Biochemist: The binder covers a patch of loops and adjoining helix on a fungal phosphotyrosine protein phosphatase I domain-containing protein.

The target sequence is: MKVAFVCLGNICRSPMAEAVFQHIINEKGLGDSVHVESFGTANYHVGDKPDYRTIATCKRHGIPINHRGQQIKPKHFKEFDFILCMDESNLYNLKRIQPNDSKAKVMLFGEYSTDGKYDKIVDDPYYGGEDGFEACYNQCVHFTENFIKQEL

The starting minibinder, 93 residues long, is: GMKVEVLYLTYKQAKEIVEKHGYEKLKESNVKLDENISVNVIKIDDEHVSAIVLDKKKEKAYFLEADYEKFKGMKLSEMEKKIYEEAKKLGLL

Predicted complex (target, then binder):
Amino acid sequence: MKVAFVCLGNICRSPMAEAVFQHIINEKGLGDSVHVESFGTANYHVGDKPDYRTIATCKRHGIPINHRGQQIKPKHFKEFDFILCMDESNLYNLKRIQPNDSKAKVMLFGEYSTDGKYDKIVDDPYYGGEDGFEACYNQCVHFTENFIKQEL
Amino acid sequence: GMKVEVLYLTYKQAKEIVEKHGYEKLKESNVKLDENISVNVIKIDDEHVSAIVLDKKKEKAYFLEADYEKFKGMKLSEMEKKIYEEAKKLGLL
């Protein structure tokens, strides 16, 4: 199974989601069954390390992160089984570039929200305070655990 | 150049990106032909000139990624004008 996480810039939300997902998959002994990457819809951070606040948040939770920004391309829709994005703008942009022969299920990561505890939208934390990064982390954990339960 | 990828984002998000990453500070307009439209270059590299087009009257924004080759040797103001004309051709404005 191949899973891609997508946000706008690929430095805040989707690298965190990738790192959290990879960590939890490994803890559950599923690391050989699932390949995970992350991408941005835009190109302006291609080659960049994650935002320092994403790195700091992952470090506080004991989660390894090693990533460089990369942009989602039409070919990825034929490579990945799931393309999980963060907000409605991400979803709209992904649907516009999705090729007719795509196999990928393109949806919000937050569709795996249960109990109404977490907003389905993972807000862009870039322009806010550090509490936005911790909120993103908590959403990523919740959605990842439910994804594993439902799809693995 | 003429191949342009268009990404949609919220007007608020676009303004924030321009303020942090724009080659010039956020402007009311940077084209004399349209007082409601600004074109804000965000990134220039070997492959792309990337810009945000803001329509303040409609509160709409577009992230455009265009081939660098069509802009080679241009001043920033010339790039902005060319991007504005391309956005018009695409029906965004």
């Amino acid at each position: 199974m191949k899973v891609a996480f997508v946000c706008l810039g690929n430095i805040c939300r989707s690298p965190m989601a990738e790192a959290v997902f990879q960590h939890i998959i490994n803890e559950k002994g599923l690391g050989d069954s699932v390949h995970v990457e992350s991408f941005g819809t835009a190109n302006y951070h291609v080659g960049d390390k994650p935002d320092y606040r994403t790195i700091a948040t992952c470090k506080r939770h004991g989660i390894p992160i090693n990533h460089r920004g990369q942009q989602i391309k039409p070919k990825h829709f034929k490579e990945f089984d799931f393309i999980l994005c963060m907000d409605e703008s991400n979803l709209y942009n992904l649907k516009r570039i999705q090729p007719n022969d795509s196999k990928a299920k393109v949806m919000l990561f937050g569709e795996y929200s249960t109990d109404g505890k977490y907003d389905k939208i993972v807000d862009d934390p870039y322009y806010g305070g550090e509490d936005g990064f911790e909120a993103c982390y908590n959403q990523c954990v919740h959605f990842t655990e439910n994804f594993i339960k439902q799809e693995l | 150049g003429m191949k342009v990828e268009v990404l949609y984002l919220t007007y608020k998000q676009a303004k924030e990106i321009v303020e942090k990453h724009g080659y010039e500070k956020l402007k009311e307009s940077n084209v004399k032909l349209d007082e409601n439209i600004s074109v804000n270059v965000i990134k220039i590299d070997d492959e792309h000139v990337s810009a945000i087009v803001l329509d303040k009257k409609k509160e709409k924004a577009y992230f455009l990624e265009a081939d660098y080759e069509k802009f080679k040797g241009m001043k920033l103001s010339e790039m902005e004008k060319k991007i504005y004309e391309e956005a018009k051709k695409l029906g965004l404005l």

Structural biologist: All the structures and binding effects we discuss are computed, not measured.

Biochemist: The first trial combines Glu16Lys and His21Phe in the binder's first helix. The glutamate rests against target Tyr127, the histidine against target Tyr44. What happens?

Structural biologist: Predicted affinity increases, and both changes enter the parent sequence, the best design so far, against which each trial is judged. Lys16 adds a backbone hydrogen bond to target Tyr127, and Phe21 touches target Tyr44 and His45. Either change could be responsible.

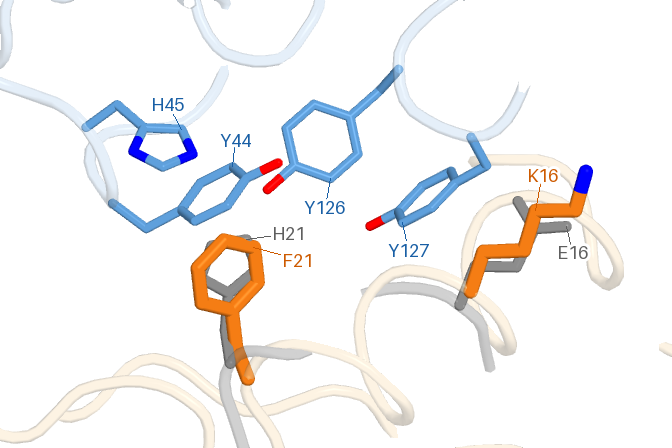
Glu16Lys and His21Phe, with old side chains gray, new ones orange, and target Tyr44, His45, Tyr126 and Tyr127 blue. The close-ups each come from a single predicted structure, whose polar contacts are dashed; the discussion ignores those that don't recur across predictions.

Biochemist: What about Thr10Tyr? This loop threonine only grazes target Ser89.

Structural biologist: Computed binding goes up, and Tyr10 is kept. It lies against target Asp87 and Ser89 and hydrogen-bonds to the backbone of Glu88 and Ser89. Binder Tyr8 and Leu9 also gain contacts, so the longer side chain may anchor this whole stretch.

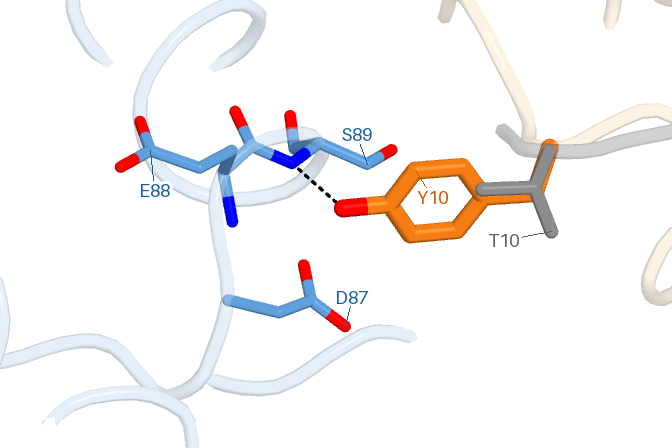
Thr10Tyr beside target Asp87, Glu88 and Ser89.

Biochemist: And Tyr10Val, replacing that ring and its hydroxyl?

Structural biologist: Predicted affinity decreases sharply. Valine just brushes target Ser89, probably lacking both the reach and the polar group this site favors.

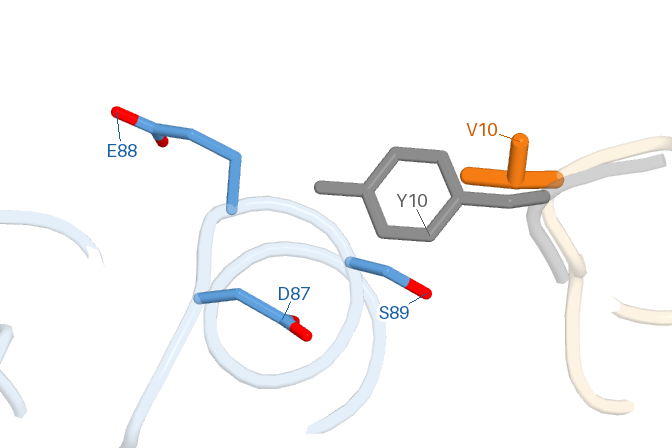
Tyr10Val near target Asp87, Glu88 and Ser89.

Biochemist: Next come Leu7Phe and Lys16Arg. The leucine, on the first strand, sits against target Thr41, Ala42 and Asn93; the lysine touches target Tyr127.

Structural biologist: This is expected to be a much weaker binder. Arg16 keeps its contact, while Phe7 retains only target Asn93. A poorly fitting ring is plausible, though the pair doesn't isolate it.

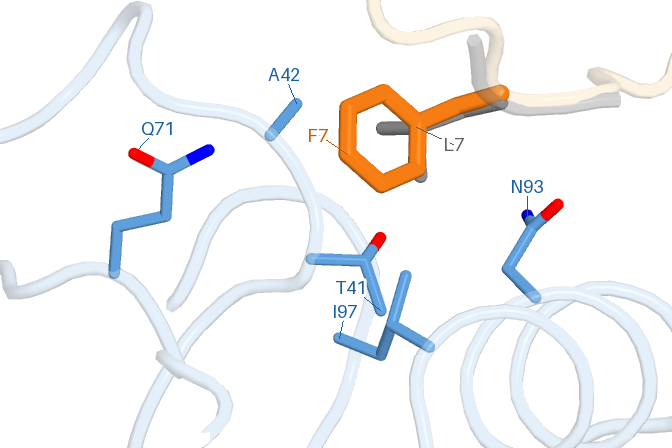
Leu7Phe among target Thr41, Ala42 and Asn93.

Biochemist: How does Phe63Val fare? That ring, on the fourth strand, meets target Ala42 and Tyr44.

Structural biologist: It is expected to hurt. Val63 makes no lasting contact, and binder Phe21 loses target Tyr44 too. The likely cost is packing removed without replacement.

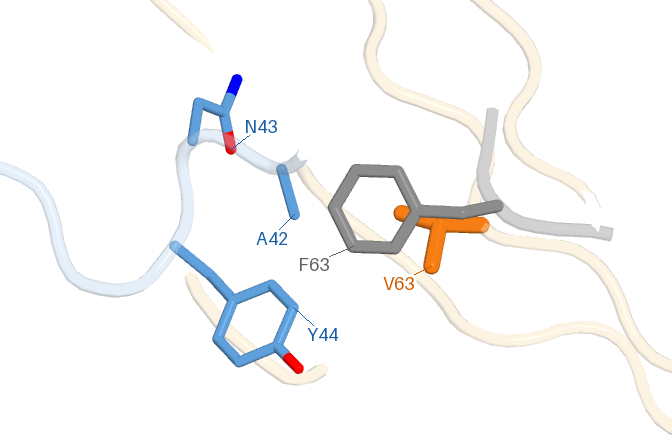
Phe63Val beside target Ala42, Asn43 and Tyr44.

Biochemist: And Leu7Tyr alone, where leucine meets target Thr41, Ala42 and Asn93?

Structural biologist: Computed binding goes down steeply, and the binder can't be placed reliably. Together with the phenylalanine variant, this suggests a space that suits leucine better than an aromatic ring.

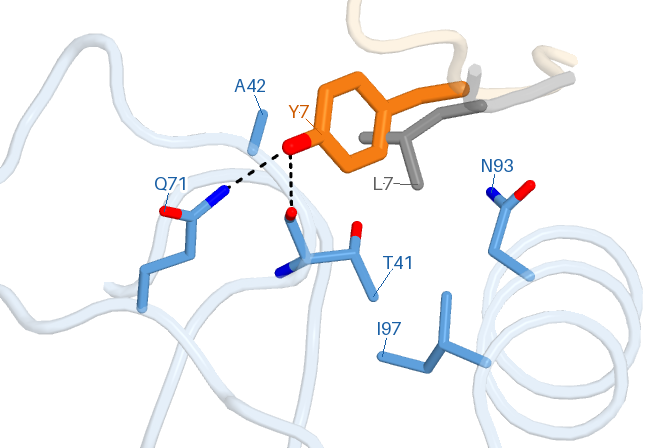
Leu7Tyr among target Thr41, Ala42 and Asn93.

Biochemist: Another trial pairs Tyr10Ile with Lys20Glu. The tyrosine spans target Asp87 to Ser89; the helix lysine touches and hydrogen-bonds to target Tyr126.

Structural biologist: Predicted affinity decreases greatly. Glu20 preserves both interactions, but Ile10 touches only target Ser89. Given the valine result, I suspect the missing tyrosine, although the charge reversal may contribute.

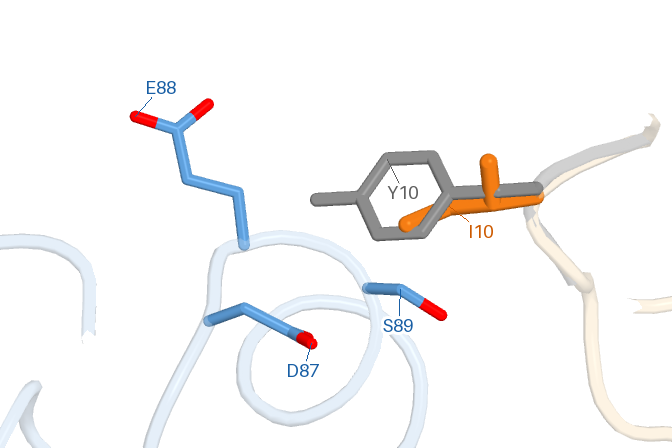
Tyr10Ile near target Asp87, Glu88 and Ser89.

Biochemist: What of Ile17Leu with Glu65Asp? The helix isoleucine touches target Tyr44 and has a backbone hydrogen bond to Tyr127. The glutamate, on the fourth strand, hydrogen-bonds to target Asn43 and Gln71.

Structural biologist: The pair is expected to hurt badly. Leu17 keeps the same contacts, while Asp65 bonds only to target Asn43 and no longer packs against it. Aspartate may be too short, but leucine's different shape could also matter.

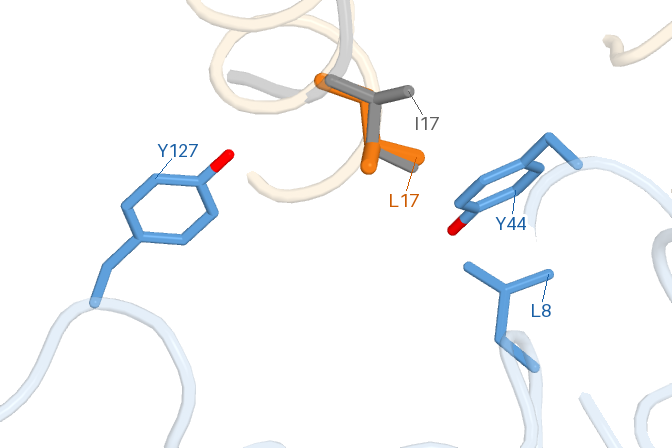
Ile17Leu with target Leu8, Tyr44 and Tyr127.

Biochemist: And Phe63His, exchanging the ring against target Ala42 and Tyr44 for a polar one?

Structural biologist: Computed binding goes down a long way. His63 touches and hydrogen-bonds to target Tyr44 but loses Ala42. Perhaps that bond doesn't repay the cost of burying a bulky polar ring.

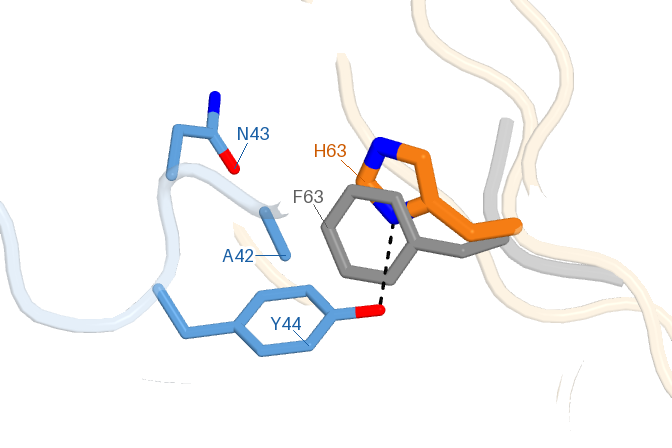
Phe63His beside target Ala42, Asn43 and Tyr44.

Biochemist: Val6Glu alters a first-strand residue with a backbone hydrogen bond to target Arg96. What follows?

Structural biologist: Predicted affinity decreases markedly, with no dependable bound arrangement. Glutamate could in principle keep a backbone bond and pair with arginine, so the contacts don't explain this.

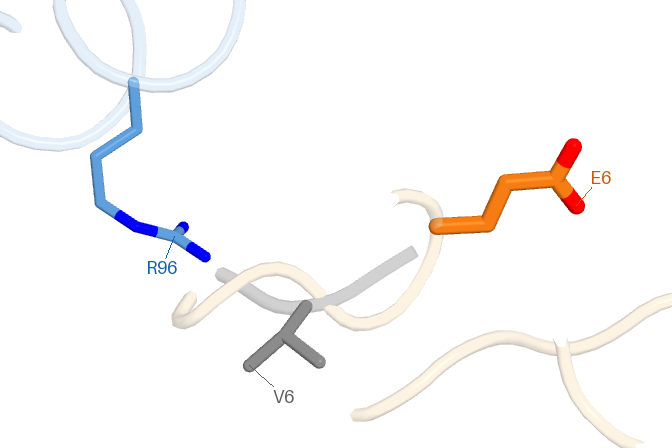
Val6Glu overlaid on the parent's pose, near target Arg96.

Biochemist: On the same strand, what does Leu9Lys do? The leucine leans on target Leu8.

Structural biologist: The variant is expected to be a far weaker binder, and its placement is uncertain. A charged group probably suits that hydrophobic contact poorly.

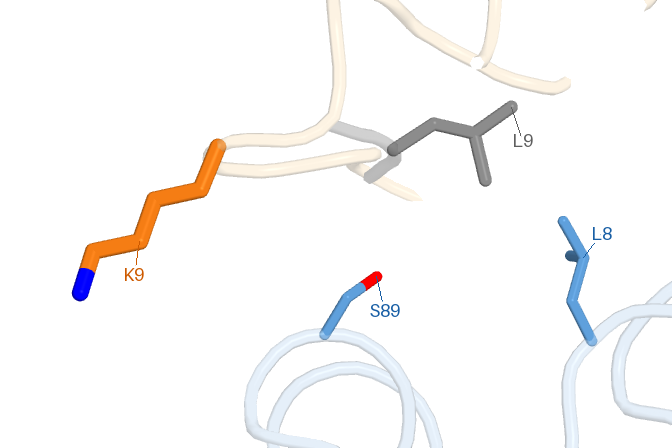
Leu9Lys overlaid on the parent's pose, near target Leu8 and Ser89.

Biochemist: And Gln13Lys? This helix glutamine touches target Leu8 and hydrogen-bonds to target Asp124.

Structural biologist: Computed binding goes down sharply. Lys13 forms a salt bridge with target Asp124 and touches Leu8 and Tyr127, but binder Tyr10 loses its contacts with target Asp87 and Glu88. The new charge pair may come at that anchor's expense.

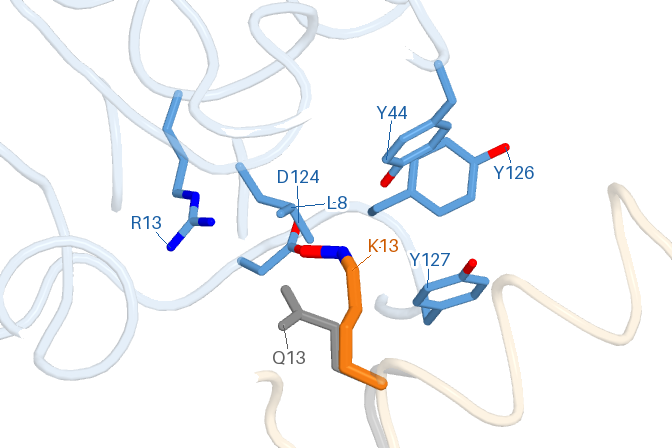
Gln13Lys with target Leu8, Arg13, Asp124 and Tyr127.

Biochemist: Now take Phe21Ile with Phe63Ser. Both rings touch target Tyr44; the first also meets His45, the second Ala42.

Structural biologist: Predicted affinity increases, and both changes join the parent sequence. Ile21 makes only glancing contact, while Ser63 hydrogen-bonds to target Tyr44, and binder Ser50 and Ile52 now press against that tyrosine. Smaller side chains may let it settle onto the binder's sheet, though neither change can take the credit alone.

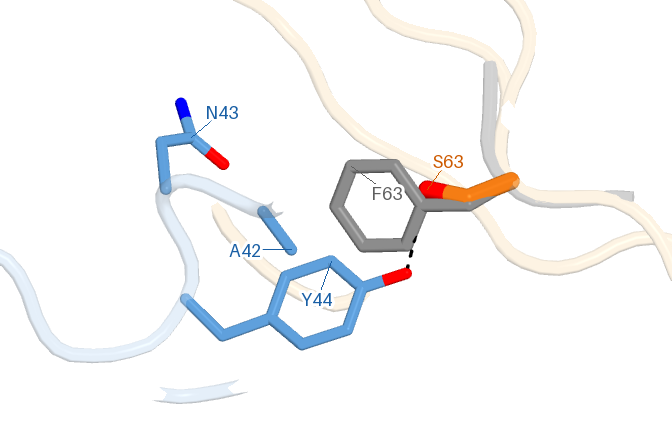
Phe63Ser beside target Ala42, Asn43 and Tyr44.

Biochemist: What about Tyr8Leu in the first strand? The tyrosine lies against target Tyr92 and Arg96, with backbone hydrogen bonds to target Ser89 and Asn93.

Structural biologist: It is expected to hurt severely, and no trustworthy pose emerges. Leucine presumably can't replace the broad ring against the target helix.

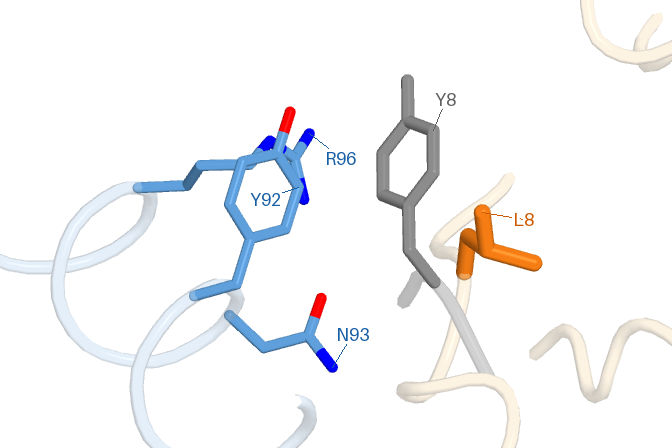
Tyr8Leu overlaid on the parent's pose, near target Tyr92, Asn93 and Arg96.

Biochemist: And Tyr10Lys with Gln13Tyr? The old residues contact target Asp87 through Ser89, and target Leu8 and Asp124, respectively.

Structural biologist: Computed binding goes down. Lys10 scarcely reaches target Ser89, and Tyr13 only skims target Asp124 and Tyr127. Hydrogen bonds vanish at both positions, so either loss may matter.

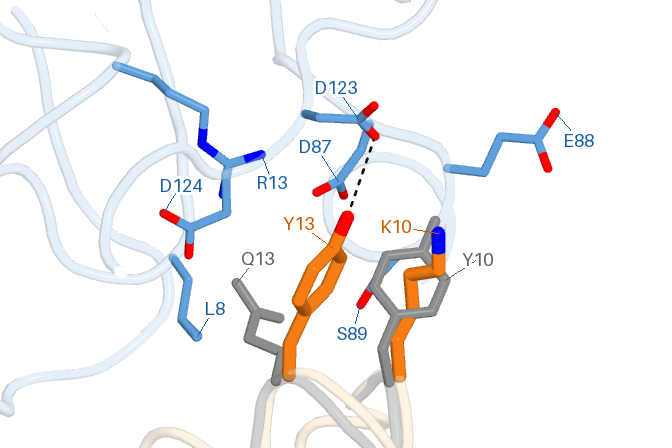
Tyr10Lys and Gln13Tyr with target Leu8, Asp87, Ser89 and Asp124.

Biochemist: How about Tyr10Pro, in the binder loop facing target Asp87 through Ser89?

Structural biologist: It is expected to be a weaker binder. Pro10 touches only target Ser89, and binder Leu9, Gln13 and Ile17 each lose packing, suggesting that the neighboring interface loosens.

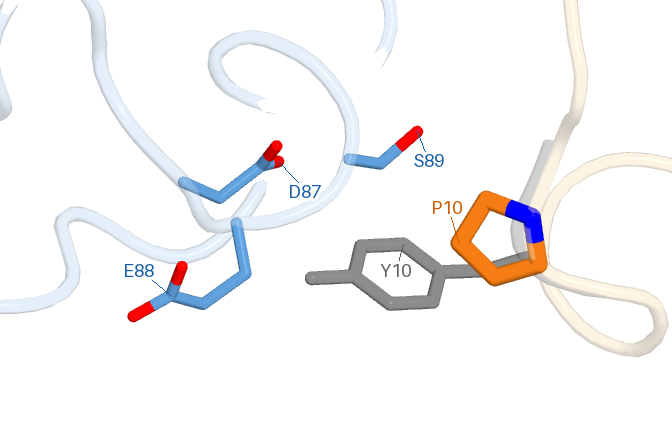
Tyr10Pro near target Asp87, Glu88 and Ser89.

Biochemist: Which design comes out best overall?

Structural biologist: The one carrying Thr10Tyr, Glu16Lys, His21Ile and Phe63Ser. Its predicted binding is far stronger than the starting design's, and its interface is modelled with confidence.

Its sequence is: GMKVEVLYLYYKQAKKIVEKIGYEKLKESNVKLDENISVNVIKIDDEHVSAIVLDKKKEKAYSLEADYEKFKGMKLSEMEKKIYEEAKKLGLL

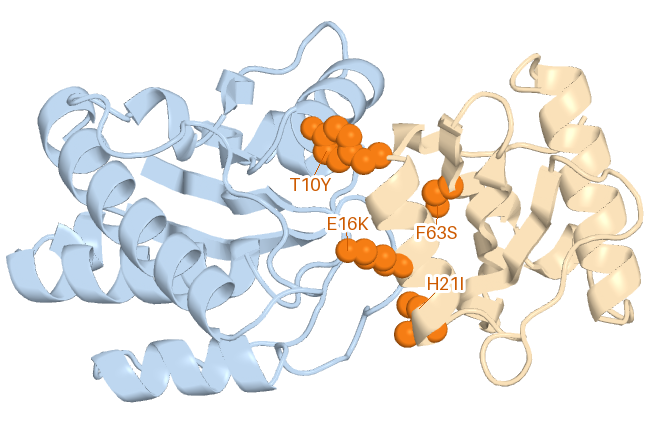
The whole final complex, target pale blue and binder pale orange, with side chains that differ from the start as orange spheres.

Biochemist: So what does this target want from a binder?

Structural biologist: The predictions favor a first strand that forms backbone hydrogen bonds to the target helix and carries Val6, Leu7, an aromatic Tyr8 and a hydrophobic Leu9. Just beyond it, they favor Tyr10, long enough to bond to the backbone of target Glu88 and Ser89, and a neutral Gln13 facing target Asp124.

Around target Tyr44, the best model uses packing from binder Ile17, Ile42, Lys43, Ser50 and Ile52, with a small, polar Ser63 accompanied by Ile21. Binder Lys16 and Lys20 lie against target Tyr127 and Tyr126, and the long Glu65 reaches target Gln71.

The predictions argue against glutamate at binder position 6, aromatic rings at 7, lysine at 9 or 13, losing the tyrosine at 8 or 10, and valine or histidine alone at 63. An added hydrogen bond or salt bridge has to be weighed against the contacts lost around it.